Interviewer: The target is an antitoxin SocA-like Panacea domain-containing protein from Burkholderiales. Its site combines helices and loops, and the binder is a 73-residue minibinder.

Target sequence: MAYDAKAVANYFLDKAESSGTTLTPMKLQKLVFFAHGWHLGLNDEPLISDPIEAWQFGPVVPSLYHEFKHERAGAITGRATELDLEDFEYQVPAVRNDDIGVKKLMDSVWNTYGKLTAVQLSNLTHLPNSPWDLARKKYDGDMRSVPIDDDLIRTYFRQEAEKNRAKRAAAA

Starting binder: DDDDYEEEKKELFEMAIKLLKKALKKFKKIPDPEERLFNALDFISDLPEEMADYGGEKYADEFLSIAEKEIYN

Predicted complex (target, then binder):
Amino acid sequence: MAYDAKAVANYFLDKAESSGTTLTPMKLQKLVFFAHGWHLGLNDEPLISDPIEAWQFGPVVPSLYHEFKHERAGAITGRATELDLEDFEYQVPAVRNDDIGVKKLMDSVWNTYGKLTAVQLSNLTHLPNSPWDLARKKYDGDMRSVPIDDDLIRTYFRQEAEKNRAKRAAAA
Amino acid sequence: DDDDYEEEKKELFEMAIKLLKKALKKFKKIPDPEERLFNALDFISDLPEEMADYGGEKYADEFLSIAEKEIYN
Repeated sequence: MAYDAKAVANYFLDKAESSGTTLTPMKLQKLVFFAHGWHLGLNDEPLISDPIEAWQFGPVVPSLYHEFKHERAGAITGRATELDLEDFEYQVPAVRNDDIGVKKLMDSVWNTYGKLTAVQLSNLTHLPNSPWDLARKKYDGDMRSVPIDDDLIRTYFRQEAEKNRAKRAAAA
Repeated sequence: DDDDYEEEKKELFEMAIKLLKKALKKFKKIPDPEERLFNALDFISDLPEEMADYGGEKYADEFLSIAEKEIYN
């Protein structure tokens, strides 16, 4: 069952804090995107339920953009929250503690991408035939934000996963 | 501290300038000047706001100044 993108974002913010570093909103967006993409490619299931759009600097989850917009280019110091309409209390969405598989996936994403800059990550999302690239081509002549369908994301990361398996087999 | 990200803001600004120049180079191949202008304006329609949000107001303003000059020249 897919998570609210805020829960995945909060996981990465916790990882940054425990690692003695911070995240900007743009870097957080890219980490969440790669986590969703690898989950789709490896497990054939979406990680987040939120829509993803192709913006000029790469994939963006609009709900996360609005949540952290006030931080702009600075370090995020808080966590994403959701208002519970029954008691008007803010809740902090989180990945479930017993979801070991998702935690391992997100830890692997952190270890692979966490030391790259937001611009380096953005450049990775712009590669030819990437989900971002294909989504923008699908809307011929439309250079504004467009949806990035999970099918495009799944296909790309499944191919990347197969390439990685082939590399490991050749090295063995 | 906001100053700790100054190098990343500059890096983003440089990426934005590269994206603009790459797009304008592509649009230069369009013979009709009105169509060329439309494509250039459409390409950057949300980029100044994204720059303000991710790269800070100073670099967003600088980007806008350069983009206006490049698009209308």

How are substitutions judged?

Designer: Every structure and binding outcome here comes from computation rather than experiment. Each trial modifies the best design so far, called the reference, and is compared with it.

Interviewer: With A16V and A52S, is the binder predicted to hold on more firmly?

Designer: No, less firmly. In the reference, A16 on helix 1 rests against target F57, and the backbone of A52 on helix 2 hydrogen-bonds to target R72. The variant has no reliable pose, so crowding by the larger side chains is only a guess.

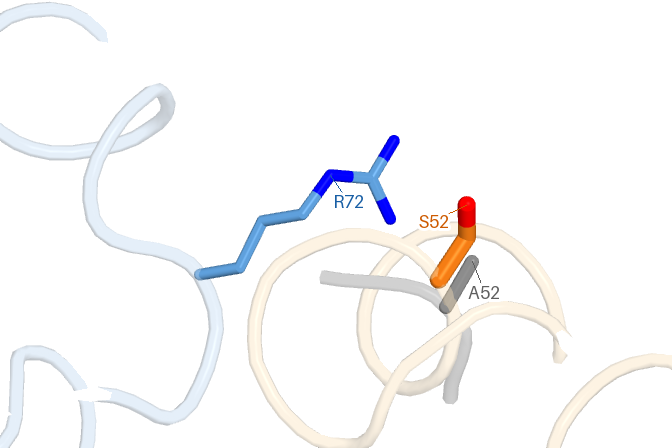
A52S near target R72, with the old side chain gray, the new one orange and target residues blue. Only one of the repeated predictions is pictured each time, with dashes for its possible hydrogen bonds; the discussion ignores those that don't recur across predictions.

Interviewer: Do D42S, E50A and M51W improve predicted binding?

Designer: No, they worsen it. D42 only grazes the target, but M51 touches target F57, and E50 hydrogen-bonds to the backbone of target Q56 and F57. Alanine's side chain cannot make those bonds, which may matter, though the variant's placement is uncertain.

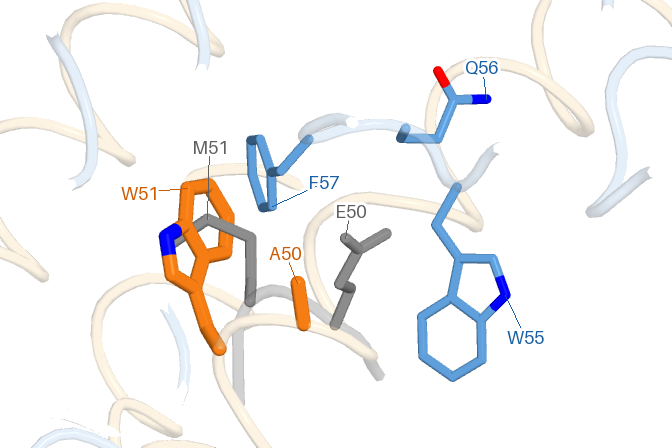
E50A and M51W near target W55, Q56 and F57.

Interviewer: What's the verdict on M15F with Y54W?

Designer: Favorable: much stronger predicted binding, making this the reference. F15 keeps methionine's contacts with target F57 and S122 and adds V119, N123 and H126. W54 keeps tyrosine's contacts with target P25, M26 and F57, adding Q29, W55, V60, Y65 and a backbone hydrogen bond with A73. Bigger aromatic surfaces probably fill the site better, though neither substitution is tested alone.

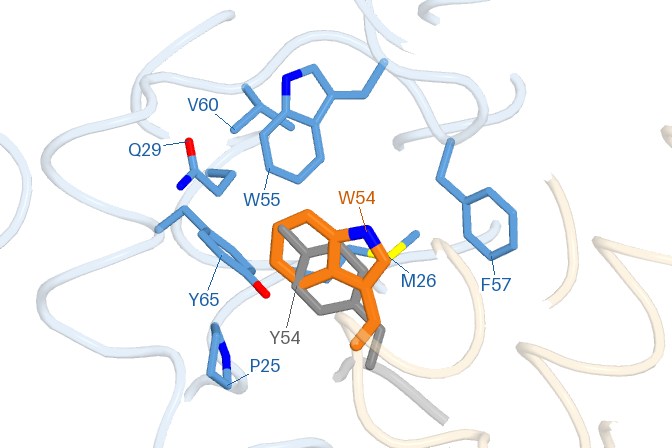
Y54W among target P25, M26, Q29, W55, F57, V60 and Y65.

Interviewer: Would E49L, E50T and A52Q give a firmer predicted grip?

Designer: No, a far looser one, with no dependable pose. Leucine cannot keep E49's salt bridge to target R144, and threonine is probably too short to reach the target backbone as E50 does.

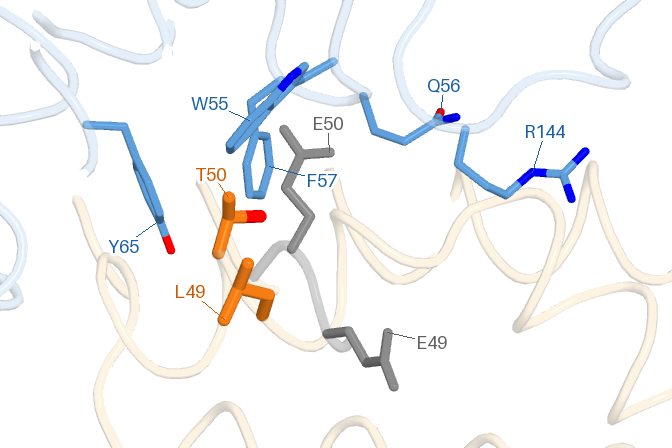
E50T and E49L near target W55, Q56, F57, Y65 and R144.

Interviewer: Do F15W, F27K and E57Q improve binding?

Designer: No, predicted binding is much worse. W15 keeps phenylalanine's partners and even hydrogen-bonds to target N123. However, E57's salt bridge to target R72 disappears, as does F27's faint contact with target D142. The lost charge pair may contribute, so tryptophan cannot be singled out.

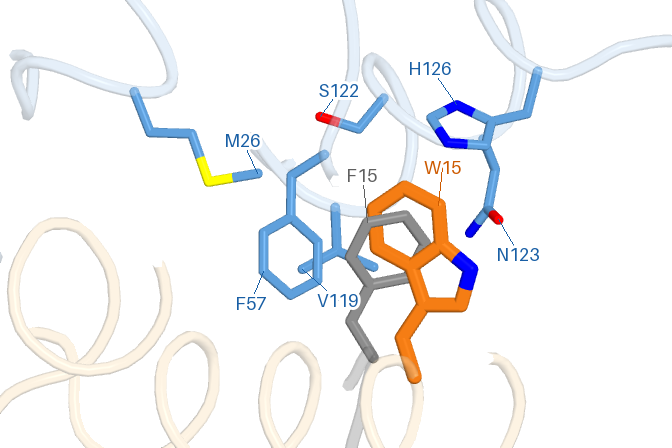
F15W among target M26, F57, V119, S122, N123 and H126.

Interviewer: What's the verdict on F15G, D46Q and E57Y?

Designer: Unfavorable: much weaker predicted binding, without a trustworthy pose. Glycine removes the ring lying between target F57 and the helix carrying V119, and tyrosine lacks the charge to pair with target R72. Both plausibly matter more than D46's marginal contacts.

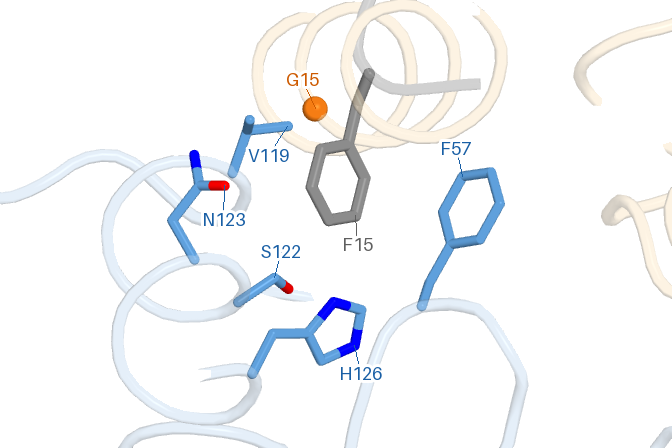
F15G near target F57, V119, S122, N123 and H126.

Interviewer: With Y5K, L37S and D53L, would the modelled hold be firmer?

Designer: No, less firm. Y5 touches target A73, G74 and A75 and hydrogen-bonds to A75's backbone, whereas lysine touches only G74. L53 lies against target W55 and Y65 but forfeits aspartate's salt bridge to target R144. Either loss could matter; position 37 makes no steady contact.

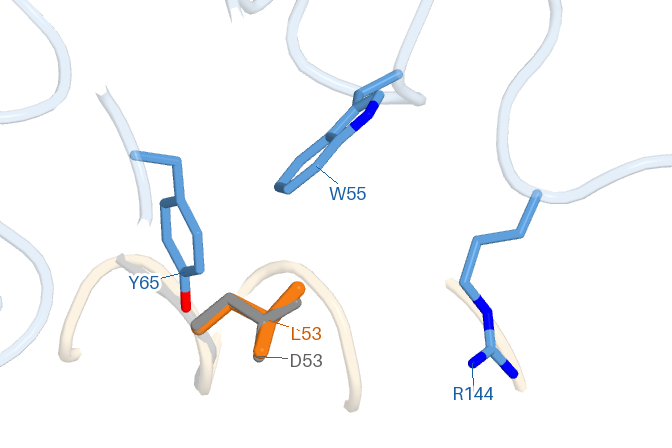
D53L near target W55, Y65 and R144.

Interviewer: Do E11D, F27V and E49S help binding?

Designer: No, they are predicted to weaken it. The shorter D11 loses glutamate's hydrogen bond to target T117 and only brushes V119. S49 gives up the salt bridge to target R144, and V27 makes no lasting contact. Reach and charge may both count.

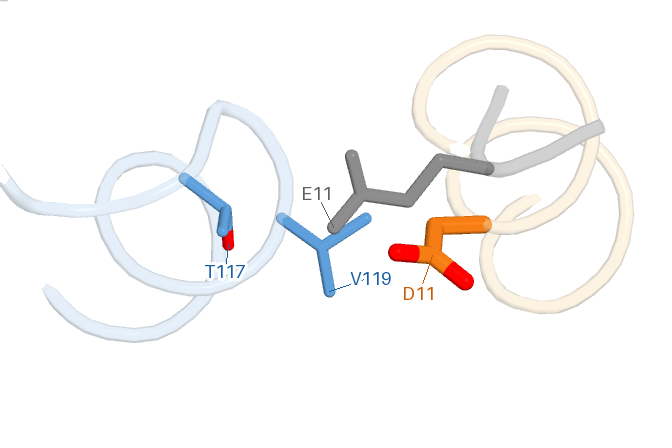
E11D near target T117 and V119.

Interviewer: How do E11K, L12K and E49D fare?

Designer: Unfavorably: predicted binding is far weaker, and the pose is unresolved. L12 normally nestles against target M26 and F57, a greasy patch likely to suit lysine poorly. The other substitutions reverse the charge beside target T117 and shorten the acid facing target R144.

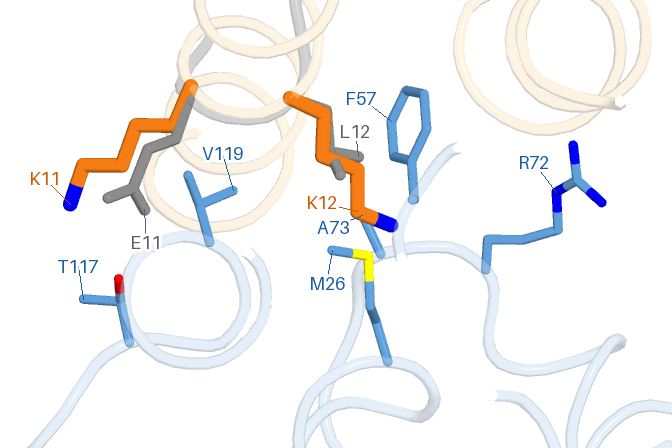
L12K and E11K near target M26, F57, T117 and V119.

Interviewer: Would E50W and W54M tighten the predicted hold?

Designer: No, they loosen it greatly, leaving no credible pose. Tryptophan cannot mimic the E50 carboxylate against the target backbone, and flexible methionine probably underfills the space that W54 occupies.

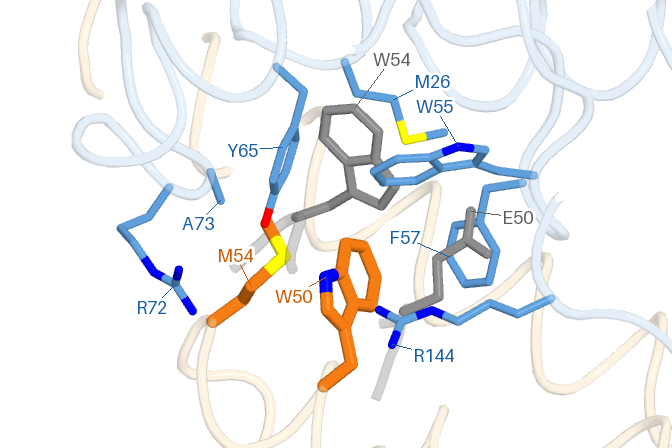
W54M and E50W near target M26, W55, F57 and Y65.

Interviewer: Does W54M improve binding when paired with A52D?

Designer: No, predicted binding is much worse, again with uncertain placement. That strengthens the suspicion that W54's broad ring matters. Still, A52 bonds to target R72 through its backbone, and aspartate could disturb that arrangement despite its complementary charge.

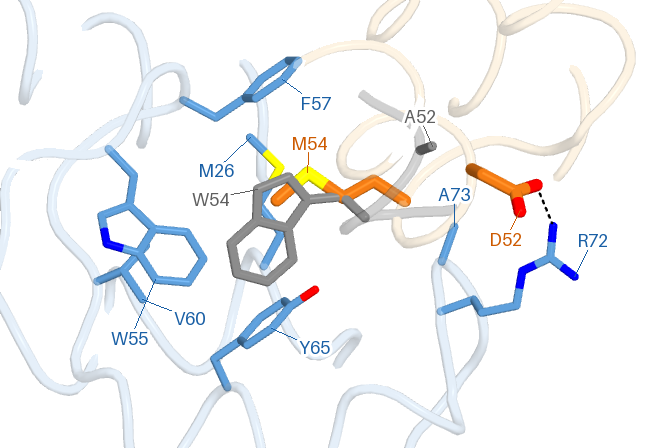
W54M and A52D near target M26, W55, F57, Y65 and R72.

Interviewer: What's the verdict on Y5E, E8F and N73Q?

Designer: Favorable: stronger predicted binding, and all three carry forward. E8 only skims the target, whereas F8 settles against target M26, A73 and A118. Covering that nonpolar patch plausibly outweighs the contacts lost at position 5, where glutamate touches just target A73. Binder Q73 has no steady partner.

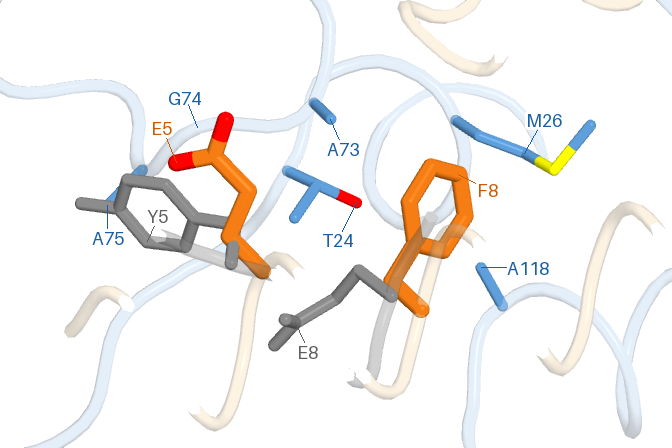
Y5E and E8F near target T24, M26, A73, G74, A75 and A118.

Interviewer: With A16E and E49A, is a firmer hold expected?

Designer: No, a far weaker one. A16E puts a charge where a methyl group meets target F57, and E49A removes the partner of target R144. Either could hurt, but there is no reliable pose to inspect.

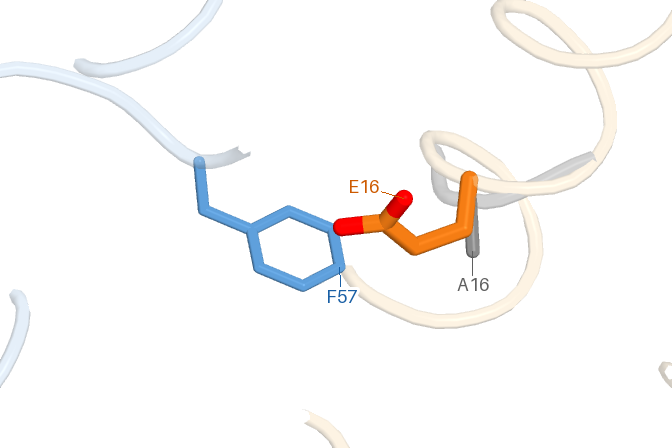
A16E beside target F57.

Interviewer: Do K9R and W54S improve predicted binding?

Designer: No, it falls sharply, and the pose is unclear. Arginine preserves the charge of K9, which touches target A73. Serine seems the likelier culprit, being too small to span target P25, W55 and Y65 as tryptophan does.

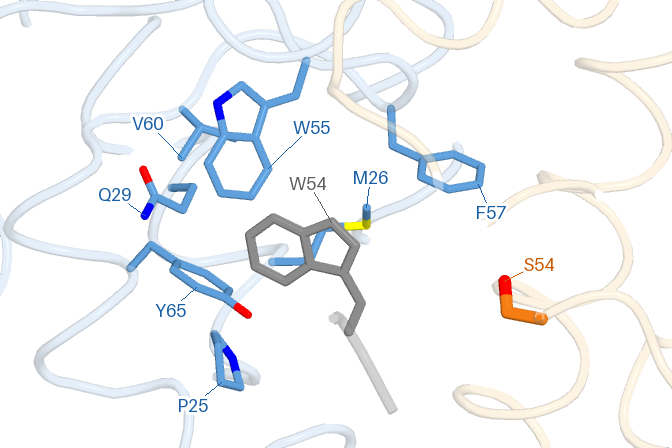
W54S among target P25, M26, Q29, W55, F57, V60 and Y65.

Interviewer: What's the call on L37S, F43K and P48A?

Designer: Favorable: predicted binding strengthens, and this becomes the reference. F43 scarcely meets target Q56, while K43 hydrogen-bonds to it, suggesting that a polar donor suits this spot. Positions 37 and 48 make no steady contact, although replacing proline may regularize helix 2. Elsewhere, L12 regains target V119 and W54 regains target F57.

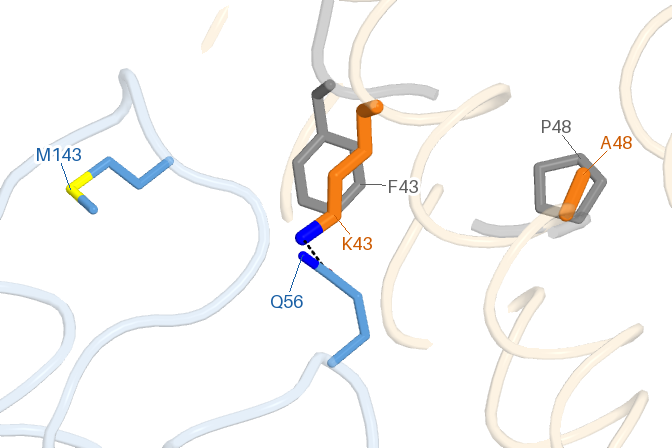
F43K and P48A with target Q56 and M143.

Interviewer: Would E5D, F8W and L19M make the computed grip firmer?

Designer: No, less firm. D5 loses contact with target A73, and W8 keeps target M26 and A73 but misses A118. M19 adds target Q56 to leucine's contacts, yet binder K18 loses its hydrogen bond to target N123. Helix 1 may fit less snugly overall.

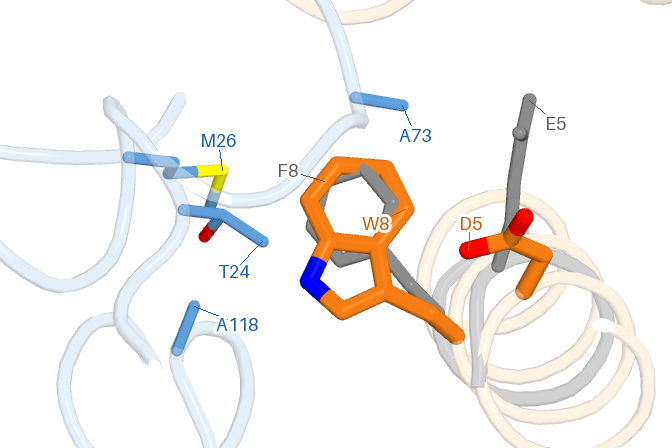
F8W and E5D near target T24, M26, A73 and A118.

Interviewer: Do L41R, D42N and D46N improve binding?

Designer: Yes, predicted binding improves, and they are kept. Unlike the aspartates, both asparagines hydrogen-bond to the backbone of target D142. N46 also bonds to its side chain, and binder K43 gains a salt bridge to it. Swapping acids for neutral donors probably eases repulsion there. R41 has no steady contact, though an indirect contribution is possible.

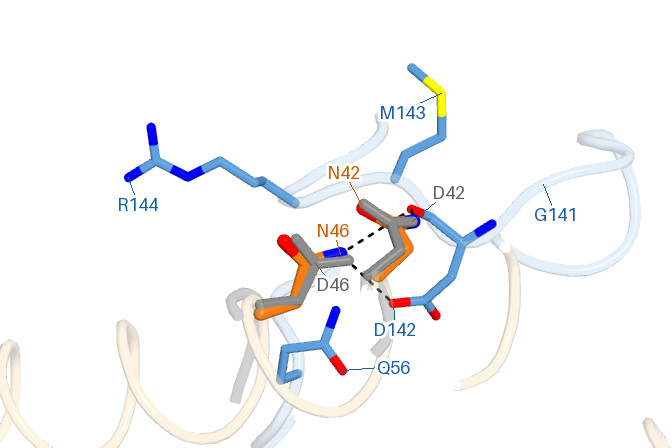
D46N and D42N near target Q56, G141, D142, M143 and R144.

Interviewer: What's the verdict on E11N with E50K?

Designer: Unfavorable: far weaker predicted binding, with no settled pose. Lysine's side chain cannot accept hydrogen bonds from the backbone of target Q56 and F57, and asparagine may fall short of target T117.

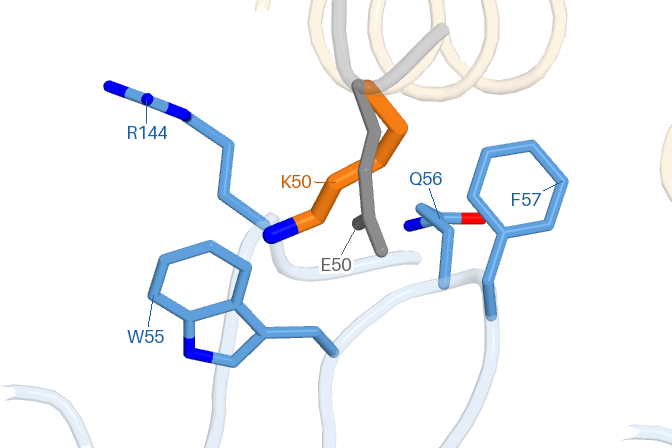
E50K near target W55, Q56, F57 and R144.

Interviewer: Which design comes out best overall?

Designer: The one carrying Y5E, E8F, M15F, L37S, L41R, D42N, F43K, D46N, P48A, Y54W and N73Q. It is predicted to bind far better than the start, with a confidently modelled interface.

Final binder: DDDDEEEFKKELFEFAIKLLKKALKKFKKIPDPEERSFNARNKISNLAEEMADWGGEKYADEFLSIAEKEIYQ

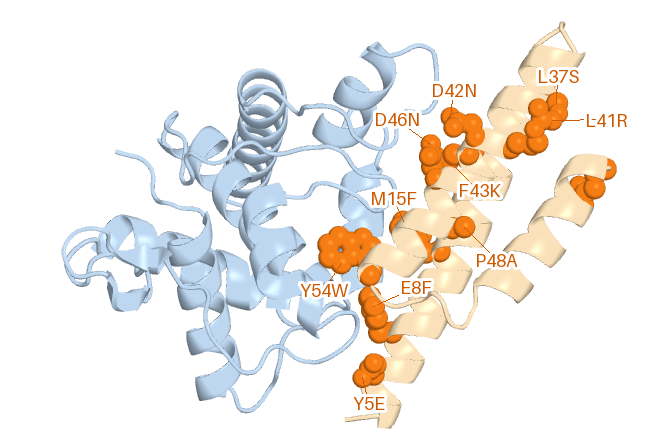
The final complex, with the target pale blue, the binder pale orange and side chains that differ from the start as orange spheres.

Interviewer: So what does this target want from a binder?

Designer: The predictions favor a nonpolar center around target M26 and F57, covered by binder F8, L12, F15 and W54, with a small alanine at 16. Beside it, they favor glutamate at 50, bonding to the backbone of target Q56 and F57.

Around the rim, they favor matched polar partners: E11 for target T117, E49 for target R144, E57 for target R72, and the donors N42, K43 and N46 for target D142.

Because substitutions come in groups, each single-position preference is an inference. With that caveat, the predictions argue against shrinking the rings at binder positions 15 and 54, putting charges at 12 or 16, replacing E50, or shortening or neutralizing those rim glutamates. Nor is bulk automatically useful: the variants with tryptophan at 8 or 15 are both predicted to bind more weakly than their phenylalanine references.